The target is bacterial NADH-quinone oxidoreductase subunit E: MAEVAFNDKARKEAEALFARYPRKVNALLPVLHLAQRENGGWLPPGWDAYVAELCETTLNHVRGVITFYNMYRDTAPGKHHIMVCTCLPCGLCGGAEVLEHLEHRLGIHPGNTTPDGLFSLEEVQCLAACDKAPLMVVNDGVPEQVTLDQIDTWIDQTRAKGA

The starting binder is a nanobody (VHH): QVQLVESGGGLVQAGGSLRLSCAASGITSYNILEAWYRQDPGKQRALVARIDSEGITKYDDSVKGRFTISRDNAKNTVHLQMNSLKPEDTAVYYCNAFDFDEFRNYWGQGTQVTVSS

Here is the predicted structure of the unmutated complex.
Amino acid sequence: MAEVAFNDKARKEAEALFARYPRKVNALLPVLHLAQRENGGWLPPGWDAYVAELCETTLNHVRGVITFYNMYRDTAPGKHHIMVCTCLPCGLCGGAEVLEHLEHRLGIHPGNTTPDGLFSLEEVQCLAACDKAPLMVVNDGVPEQVTLDQIDTWIDQTRAKGA
Amino acid sequence: QVQLVESGGGLVQAGGSLRLSCAASGITSYNILEAWYRQDPGKQRALVARIDSEGITKYDDSVKGRFTISRDNAKNTVHLQMNSLKPEDTAVYYCNAFDFDEFRNYWGQGTQVTVSS
């Protein structure tokens, strides 16, 4: 169970951010990004209030920012967060087909997590390797060219292990 | 460093047989999907046969009954036995290993199989 507070290192990063702005509220977006990074890619319950206190603003203001910007997540990503590149070259070379396949196979649209919490799906742009499309990244891994058979086998195996 | 080295390709007459071998080194995961792909000029690589870590196999329909994939875990090798070869089997064949733990693909350099009529 995670504590609602930055660790010492992240706290120092937050203080450096505050030093760059005339008012603490001006650092709201960078501090939310830091909070999301430190919590595994999302903002758990209580972090909206914590960031509001640090940035000297209201809870409603922070909640509005979180809900307005689609780069902030107030739900946990899946254990295996899948990113598929659909930039124009990647989309024309099979990226769109991979994304559609994953939507069908997982039963979710991009931005969502499977009900079992095992997979989440995201559409991304430009992985800087478009000549090797279709490209897929899982969690913090490297972009990898994949076949549909490899994807299906990986999903089946991952579900069987509950991992 | 993972390395995959193919061998066993060459020229053979229609109806003949070849055995392709893929020696793998440097793989530290045991959760590996191993496969043989083929590539025709100007086309993407196409799956011919694959075998998972539990020994379950899958074949392209065009090779079922003629080709057999197998794995020798003691030697870290994967084989493709190619029987009843046809001229349309002519292609460059690639060994592939997909590591599910690292989510990484590894490919060999390819070996030419040529089937003359």
């Amino acid at each position: 169970m995670a504590e609602v507070a930055f660790n010492d290192k992240a706290r120092k990063e937050a203080e450096a951010l505050f030093a760059r702005y005339p008012r603490k509220v001006n650092a709201l977006l960078p501090v939310l990004h830091l909070a999301q990074r430190e919590n595994g890619g999302w903002l758990p319950p209580g972090w909206d209030a914590y960031v509001a206190e640090l940035c000297e603003t209201t809870l409603n203001h922070v909640r509005g920012v979180i809900t307005f910007y689609n780069m902030y997540r107030d739900t946990a990503p899946g254990k295996h967060h899948i990113m598929v590149c659909t930039c124009l070259p990647c989309g024309l070379c099979g990226g769109a087909e991979v994304l559609e396949h994953l939507e069908h196979r997982l039963g979710i649209h991009p931005g969502n997590t499977t009900p079992d919490g095992l997979f989440s799906l995201e559409e991304v742009q430009c992985l800087a390797a478009c000549d090797k499309a279709p490209l897929m990244v899982v969690n913090d891994g490297v972009p990898e060219q994949v076949t549909l058979d490899q994807i299906d086998t990986w999903i089946d195996q991952t579900r069987a292990k509950g991992a | 460093q993972v390395q995959l080295v193919e061998s066993g390709g060459g020229l053979v007459q229609a109806g003949g047989s070849l055995r392709l071998s893929c020696a793998a080194s440097g793989i530290t995961s045991y959760n590996i999907l191993e496969a043989w792909y083929r590539q025709d000029p100007g086309k993407q690589r196409a799956l011919v046969a694959r075998i998972d870590s539990e020994g379950i196999t899958k074949y392209d329909d065009s090779v079922k009954g003629r080709f057999t994939i197998s794995r020798d875990n003691a030697k870290n090798t994967v084989h493709l036995q190619m029987n009843s070869l046809k001229p349309e089997d002519t292609a460059v064949y690639y060994c592939n290993a997909f590591d599910f733990d690292e989510f990484r693909n590894y490919w060999g350099q390819g070996t030419q199989v040529t089937v003359s009529s």

Numbering is sequential along each chain, rather than by an antibody scheme. The binder has 117 residues, so higher numbers always belong to the target. All structures and outcomes here are computed, not measured.

The site joins a target helix bearing D149, Q150, T153, W154 and Q157 to strand residues M136 and V138 and a loop spanning E144 to T147. The binder's CDR1 and CDR2 meet the helix, while CDR3 reaches all three parts. Each variant is built on, and compared with, the best design so far, called the incumbent.

The first variant combines S to D at position 53 with N to Y at position 96, and is predicted to bind far less tightly than the incumbent. S53 only grazes target Q157, whereas N96 hydrogen-bonds to Q150. No reliable pose emerges, but tyrosine may be too bulky to replace that small amide.

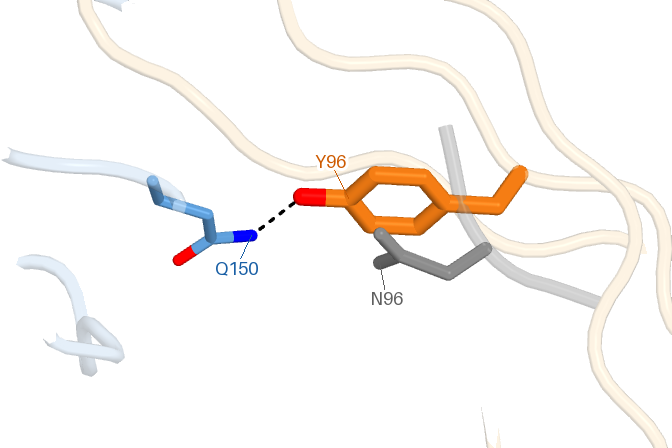
N to Y at position 96 near Q150, with the old side chain gray, the new one orange and target residues blue. Dashes in these pictures mark polar contacts in a single prediction; a bond that most other predictions lack is treated as absent in the text.

N to H at position 96 with F to L at position 103 is a large predicted loss for binding. The pose is uncertain. F103 lies against target M136, V138, E144, V146 and W154, a mostly hydrophobic patch that leucine might cover poorly, though the bond from position 96 to Q150 is also at risk.

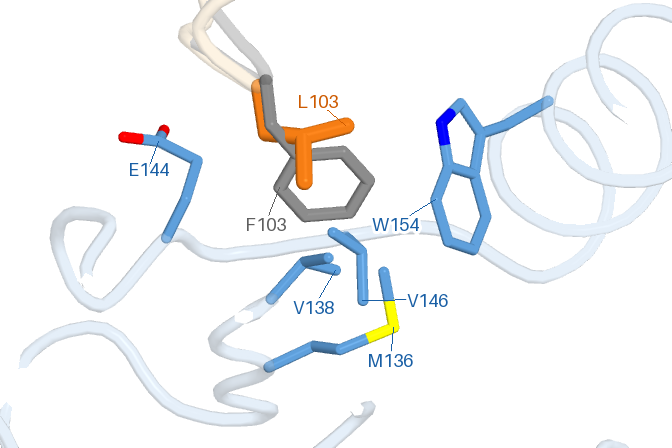
F to L at position 103, with target M136, V138, E144, V146 and W154.

Relative to the incumbent, R to I at position 50, F to Y at 98 and R to F at 104 greatly weaken the modelled association. Placement is unresolved. The mutations remove salt bridges from R50 to target D149 and from R104 to E144, and add a hydroxyl to the ring resting on Q150.

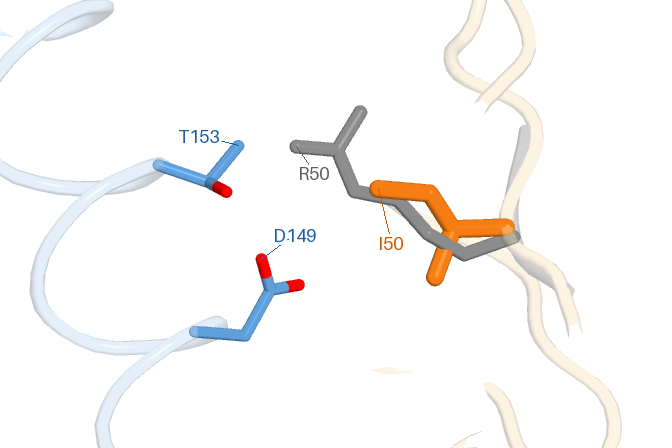
R to I at position 50, overlaid on the earlier pose, with target D149 and T153.

The sequence containing Y to S at position 30 and E to H at 34 is predicted to bind more tightly, and becomes the incumbent. Neither CDR1 position steadily touches the target, before or after. R50 gains packing against target D149, but the contacts do not really explain the improvement.

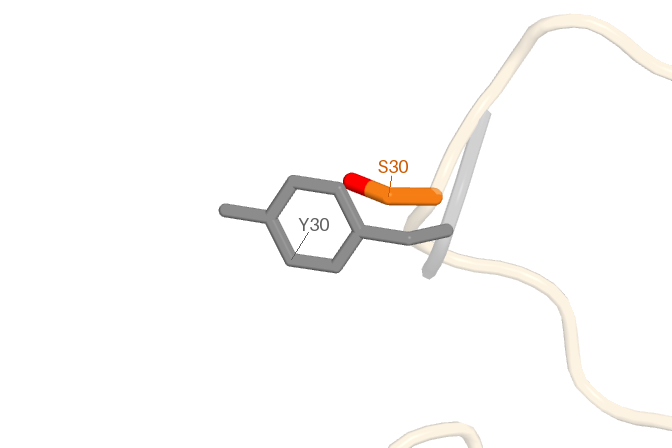
Y to S at position 30, with no target residue close enough to draw.

Once R to I at position 50 and R to L at 104 are made, the binder is expected to grip far more loosely. No dependable pose results. Aliphatic side chains cannot reproduce the salt bridges to target D149 and E144, or the hydrogen bond from R50 to T153.

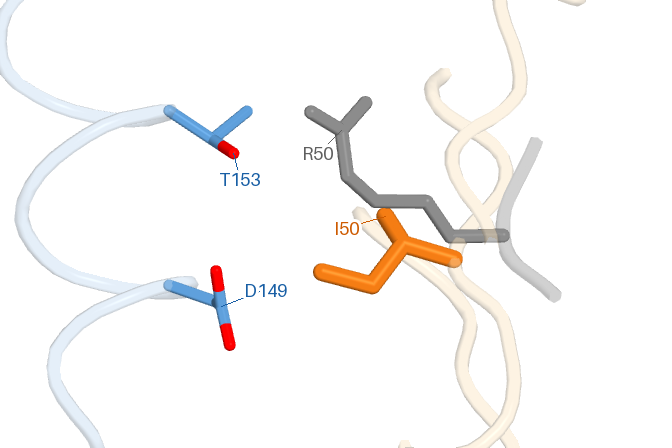
R to I at position 50, beside target D149 and T153.

N to Y at position 31 with R to Y at 104 leaves predicted binding about as tight. Position 31 trades a hydrogen bond to target Q157 for packing on K161. Y104 loses the salt bridge but lies against V142 and E144, and binder N105 gains a hydrogen bond to E144. Framework contacts with T147 and D149 disappear. Gains and losses seem to cancel, and the incumbent stays.

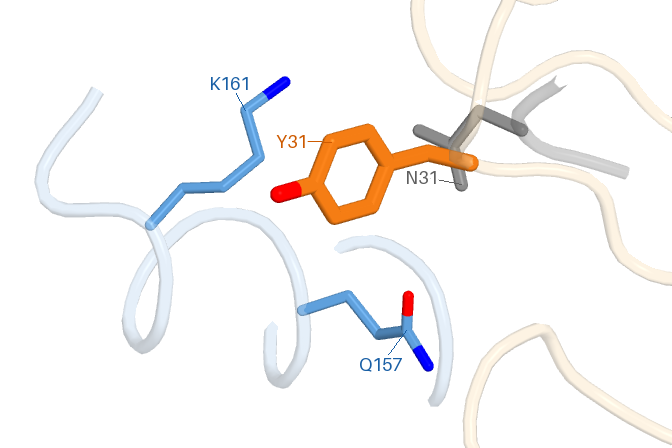
N to Y at position 31, with target Q157 and K161.

The variant with N to R at position 96, F to Y at 103 and R to K at 104 is predicted to bind much less tightly. Its pose is unsettled. Lysine keeps the charge facing target E144, but arginine may crowd Q150, and tyrosine brings a hydroxyl to the hydrophobic patch.

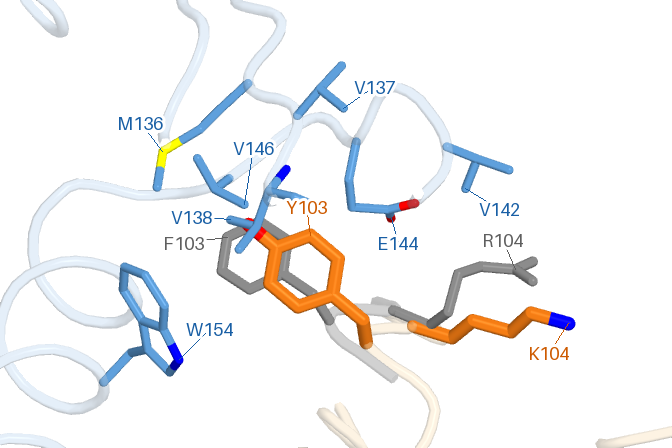
F to Y at position 103 and R to K at 104, overlaid on the earlier pose, near target M136, V138, E144 and W154.

L to N at position 33 with R to K at 50 is a predicted loss for binding. N33 merely brushes target T153, where leucine packs. K50 keeps the salt bridge to D149 but not the hydrogen bond to T153. Binder K58 also loses its bridge to D149, and a new one from D101 to K161 apparently cannot compensate.

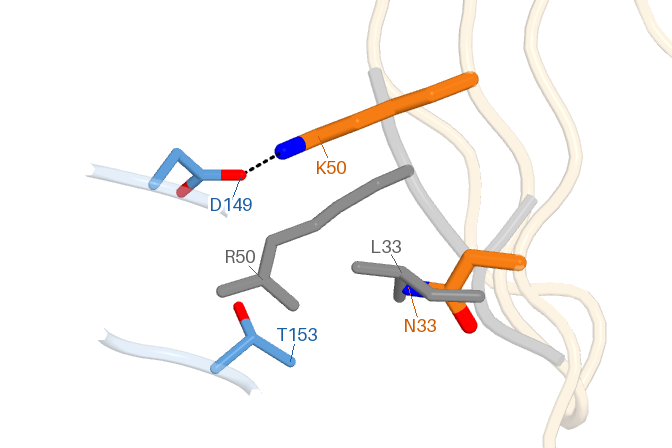
R to K at position 50 and L to N at 33, with target D149 and T153.

Relative to the incumbent, L to Y at position 33, R to G at 50 and F to L at 100 strengthen the modelled association, and all three are carried forward. Y33 keeps the packing on target T153. L100 covers T153, W154 and Q157 as phenylalanine does, while its backbone gains a hydrogen bond to W154. Binder D101 pairs with K161. Glycine gives up every contact of R50, so that salt bridge is dispensable in this setting.

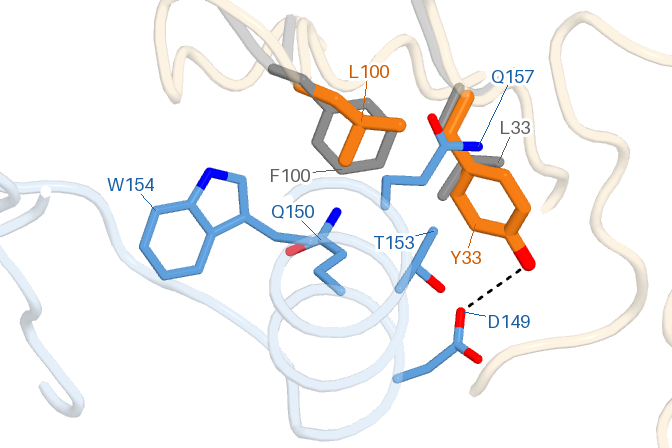
F to L at position 100 and L to Y at 33, along target D149, Q150, T153, W154 and Q157.

The sequence containing K to N at position 58 and R to H at 104 is predicted to bind far more loosely. The binder adopts a different pose, with N58 against target A160 and K161, and H104 just reaching Q150. With R50 already gone, losing the bridges to D149 and E144 may leave too little to orient it.

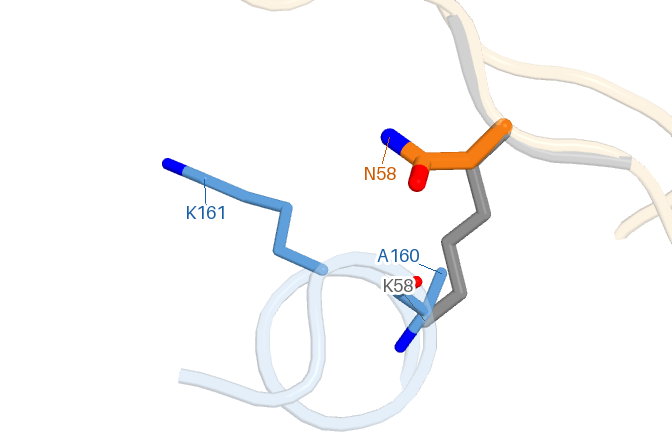
K to N at position 58, with the old binder overlaid on the new pose, near target A160 and K161.

With L to F at position 100, F to D at 103 and N to I at 105, the expected grip is far looser. No trustworthy pose is found. Aspartate would put a negative charge on the hydrophobic patch beside target E144, and isoleucine cannot make the side-chain hydrogen bonds of N105 to Q150 and the Q145 backbone.

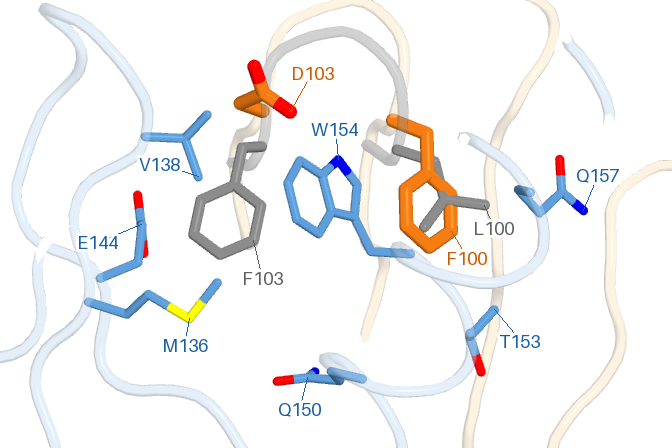
F to D at position 103 and L to F at 100, overlaid on the earlier pose, near target V138, E144, T153 and W154.

Y to R at position 33 with F to Y at 103 probably leaves the binder binding much less tightly in the model. The pose is undetermined. A flexible cation replaces the ring on target T153, and a hydroxyl again meets the hydrophobic patch. Either could be responsible.

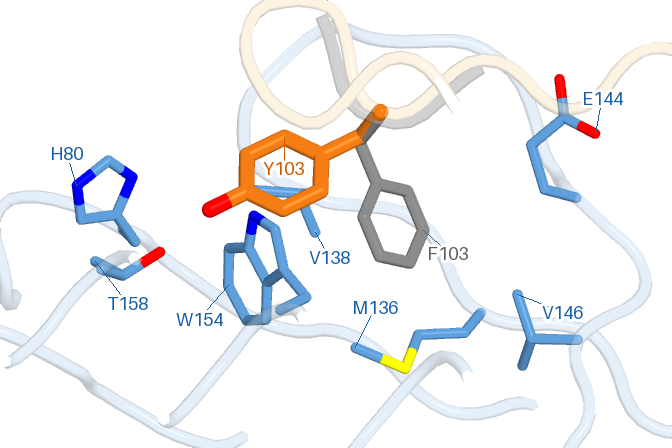
F to Y at position 103, overlaid on the earlier pose, near target M136, V138, V146 and W154.

The variant with L to N at position 100 and N to I at 105 is predicted to bind far less tightly. It has no clear placement. The chemistry looks inverted: a polar group where leucine covers target W154, and a nonpolar one where asparagine bonds to Q145 and Q150.

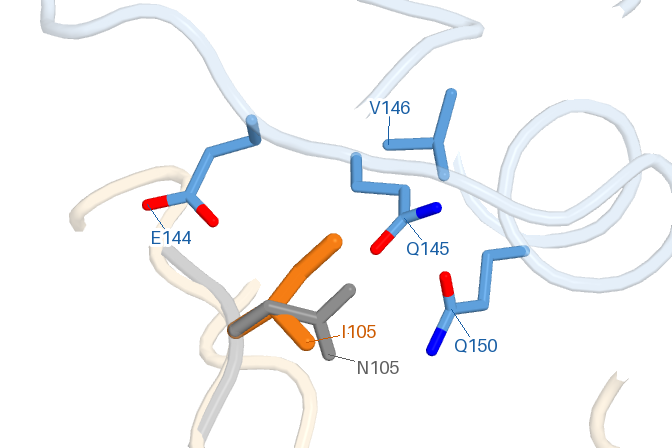
N to I at position 105, overlaid on the earlier pose, with target E144, Q145, V146 and Q150.

N to P at position 31 with F to V at 98 is a large predicted loss. The geometry is uncertain, but proline cannot keep the hydrogen bond to target Q157 and may distort CDR1, while valine offers Q150 less surface.

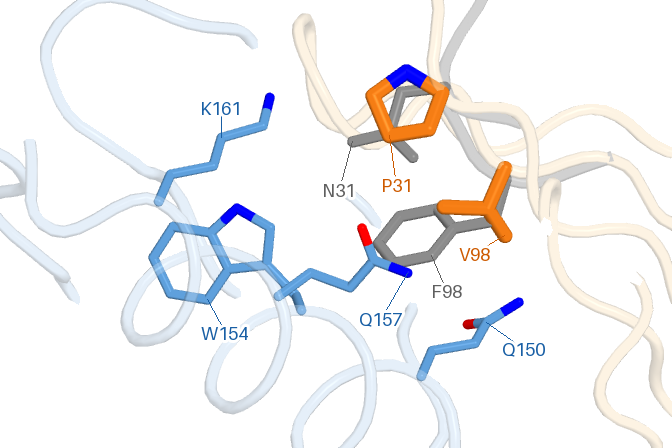
F to V at position 98 and N to P at 31, overlaid on the earlier pose, with target Q150, W154, Q157 and K161.

Relative to the incumbent, Y to Q at position 33, F to Y at 103 and R to N at 104 sharply weaken the modelled association. No convincing pose appears. The ring on target T153 and the charge facing E144 both go, so the hydroxyl at 103 is again only one suspect.

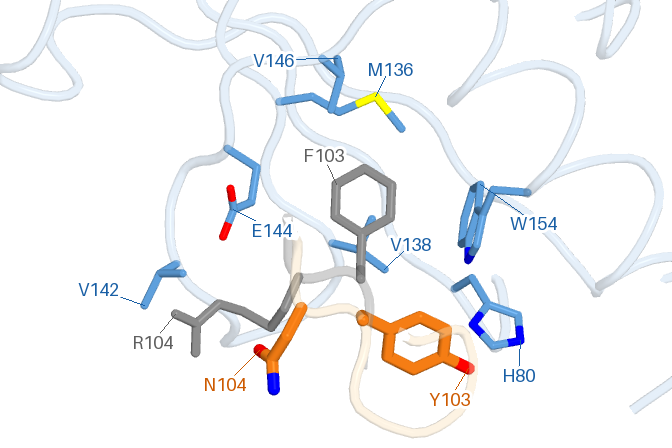
F to Y at position 103 and R to N at 104, overlaid on the earlier pose, near target V138, V142, E144 and W154.

The sequence containing G to R at position 50 and N to T at 96 is predicted to bind more tightly, and becomes the incumbent. Arginine restores a salt bridge to target D149, and the compact threonine keeps the hydrogen bond to Q150. Binder Y33 now also packs on Q150, and W107 bonds to the Q145 backbone. The two mutations' contributions cannot be separated.

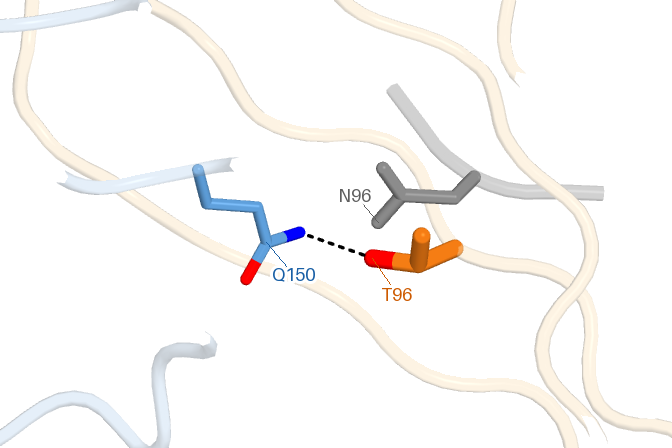
N to T at position 96, beside target Q150.

Once R to N at position 50 and F to V at 103 are made, the expected grip is much looser. N50 scarcely reaches target D149. V103 keeps V138 and W154 but loses M136 and E144, suggesting that it is too small. The links from binder K58 to D149 and T96 to Q150 also vanish.

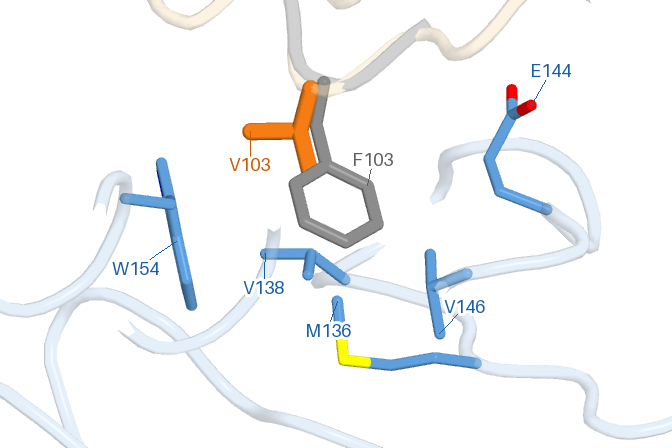
F to V at position 103, with target M136, V138, E144, V146 and W154.

N to R at position 31, F to L at 98 and F to W at 103 together leave predicted binding far weaker. R31 forfeits the hydrogen bond to target Q157 and approaches K161, where like charges probably repel. L98 keeps Q150 but loses W154, and binder L100 loses T153. W103 still covers the patch and bonds to the M136 backbone, while S53 bonds to Q157, so tryptophan itself may not be the problem.

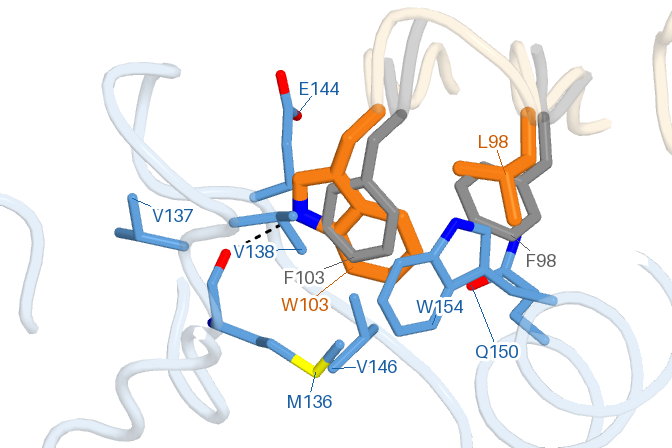
F to W at position 103 and F to L at 98, near target M136, V138, Q150 and W154.

The best design overall carries Y to S at position 30, L to Y at 33, E to H at 34, N to T at 96 and F to L at 100. It is predicted to bind far better than the start, with moderate confidence in its interface.

Its sequence is: QVQLVESGGGLVQAGGSLRLSCAASGITSSNIYHAWYRQDPGKQRALVARIDSEGITKYDDSVKGRFTISRDNAKNTVHLQMNSLKPEDTAVYYCTAFDLDEFRNYWGQGTQVTVSS

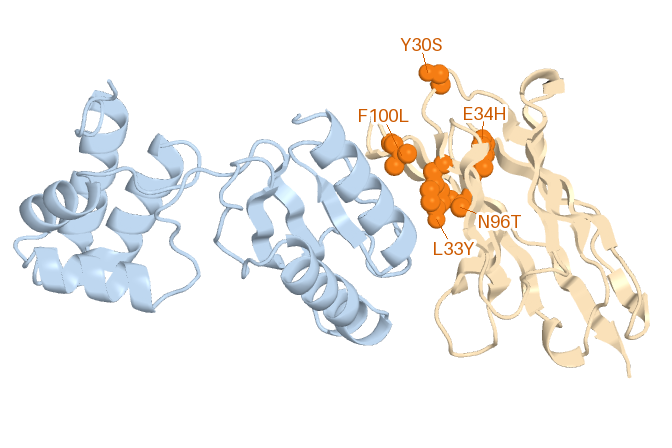
The final complex, with the target pale blue, the binder pale orange and side chains that differ from the start as orange spheres.

The predictions favor a binder that covers the target's hydrophobic surface and pairs with the polar groups around it. At binder position 103 they favor phenylalanine against M136, V138 and W154: every variant replacing it fares far worse, though none changes it alone. Along the helix, they favor tyrosine at 33, phenylalanine at 98 and leucine at 100. Small hydrogen-bonding side chains suit the polar contacts, with threonine at 96 and asparagine at 105 for Q150, and asparagine at 31 for Q157.

The favored charges are K58 and R50 toward target D149, R104 toward E144 and D101 toward K161, although glycine at 50 and tyrosine at 104 are each tolerated in one combination. The predictions argue against bulk at 96, small or polar replacements at 103, a nonpolar residue at 105, positive charge near K161, and removing the salt bridges to D149 and E144 together.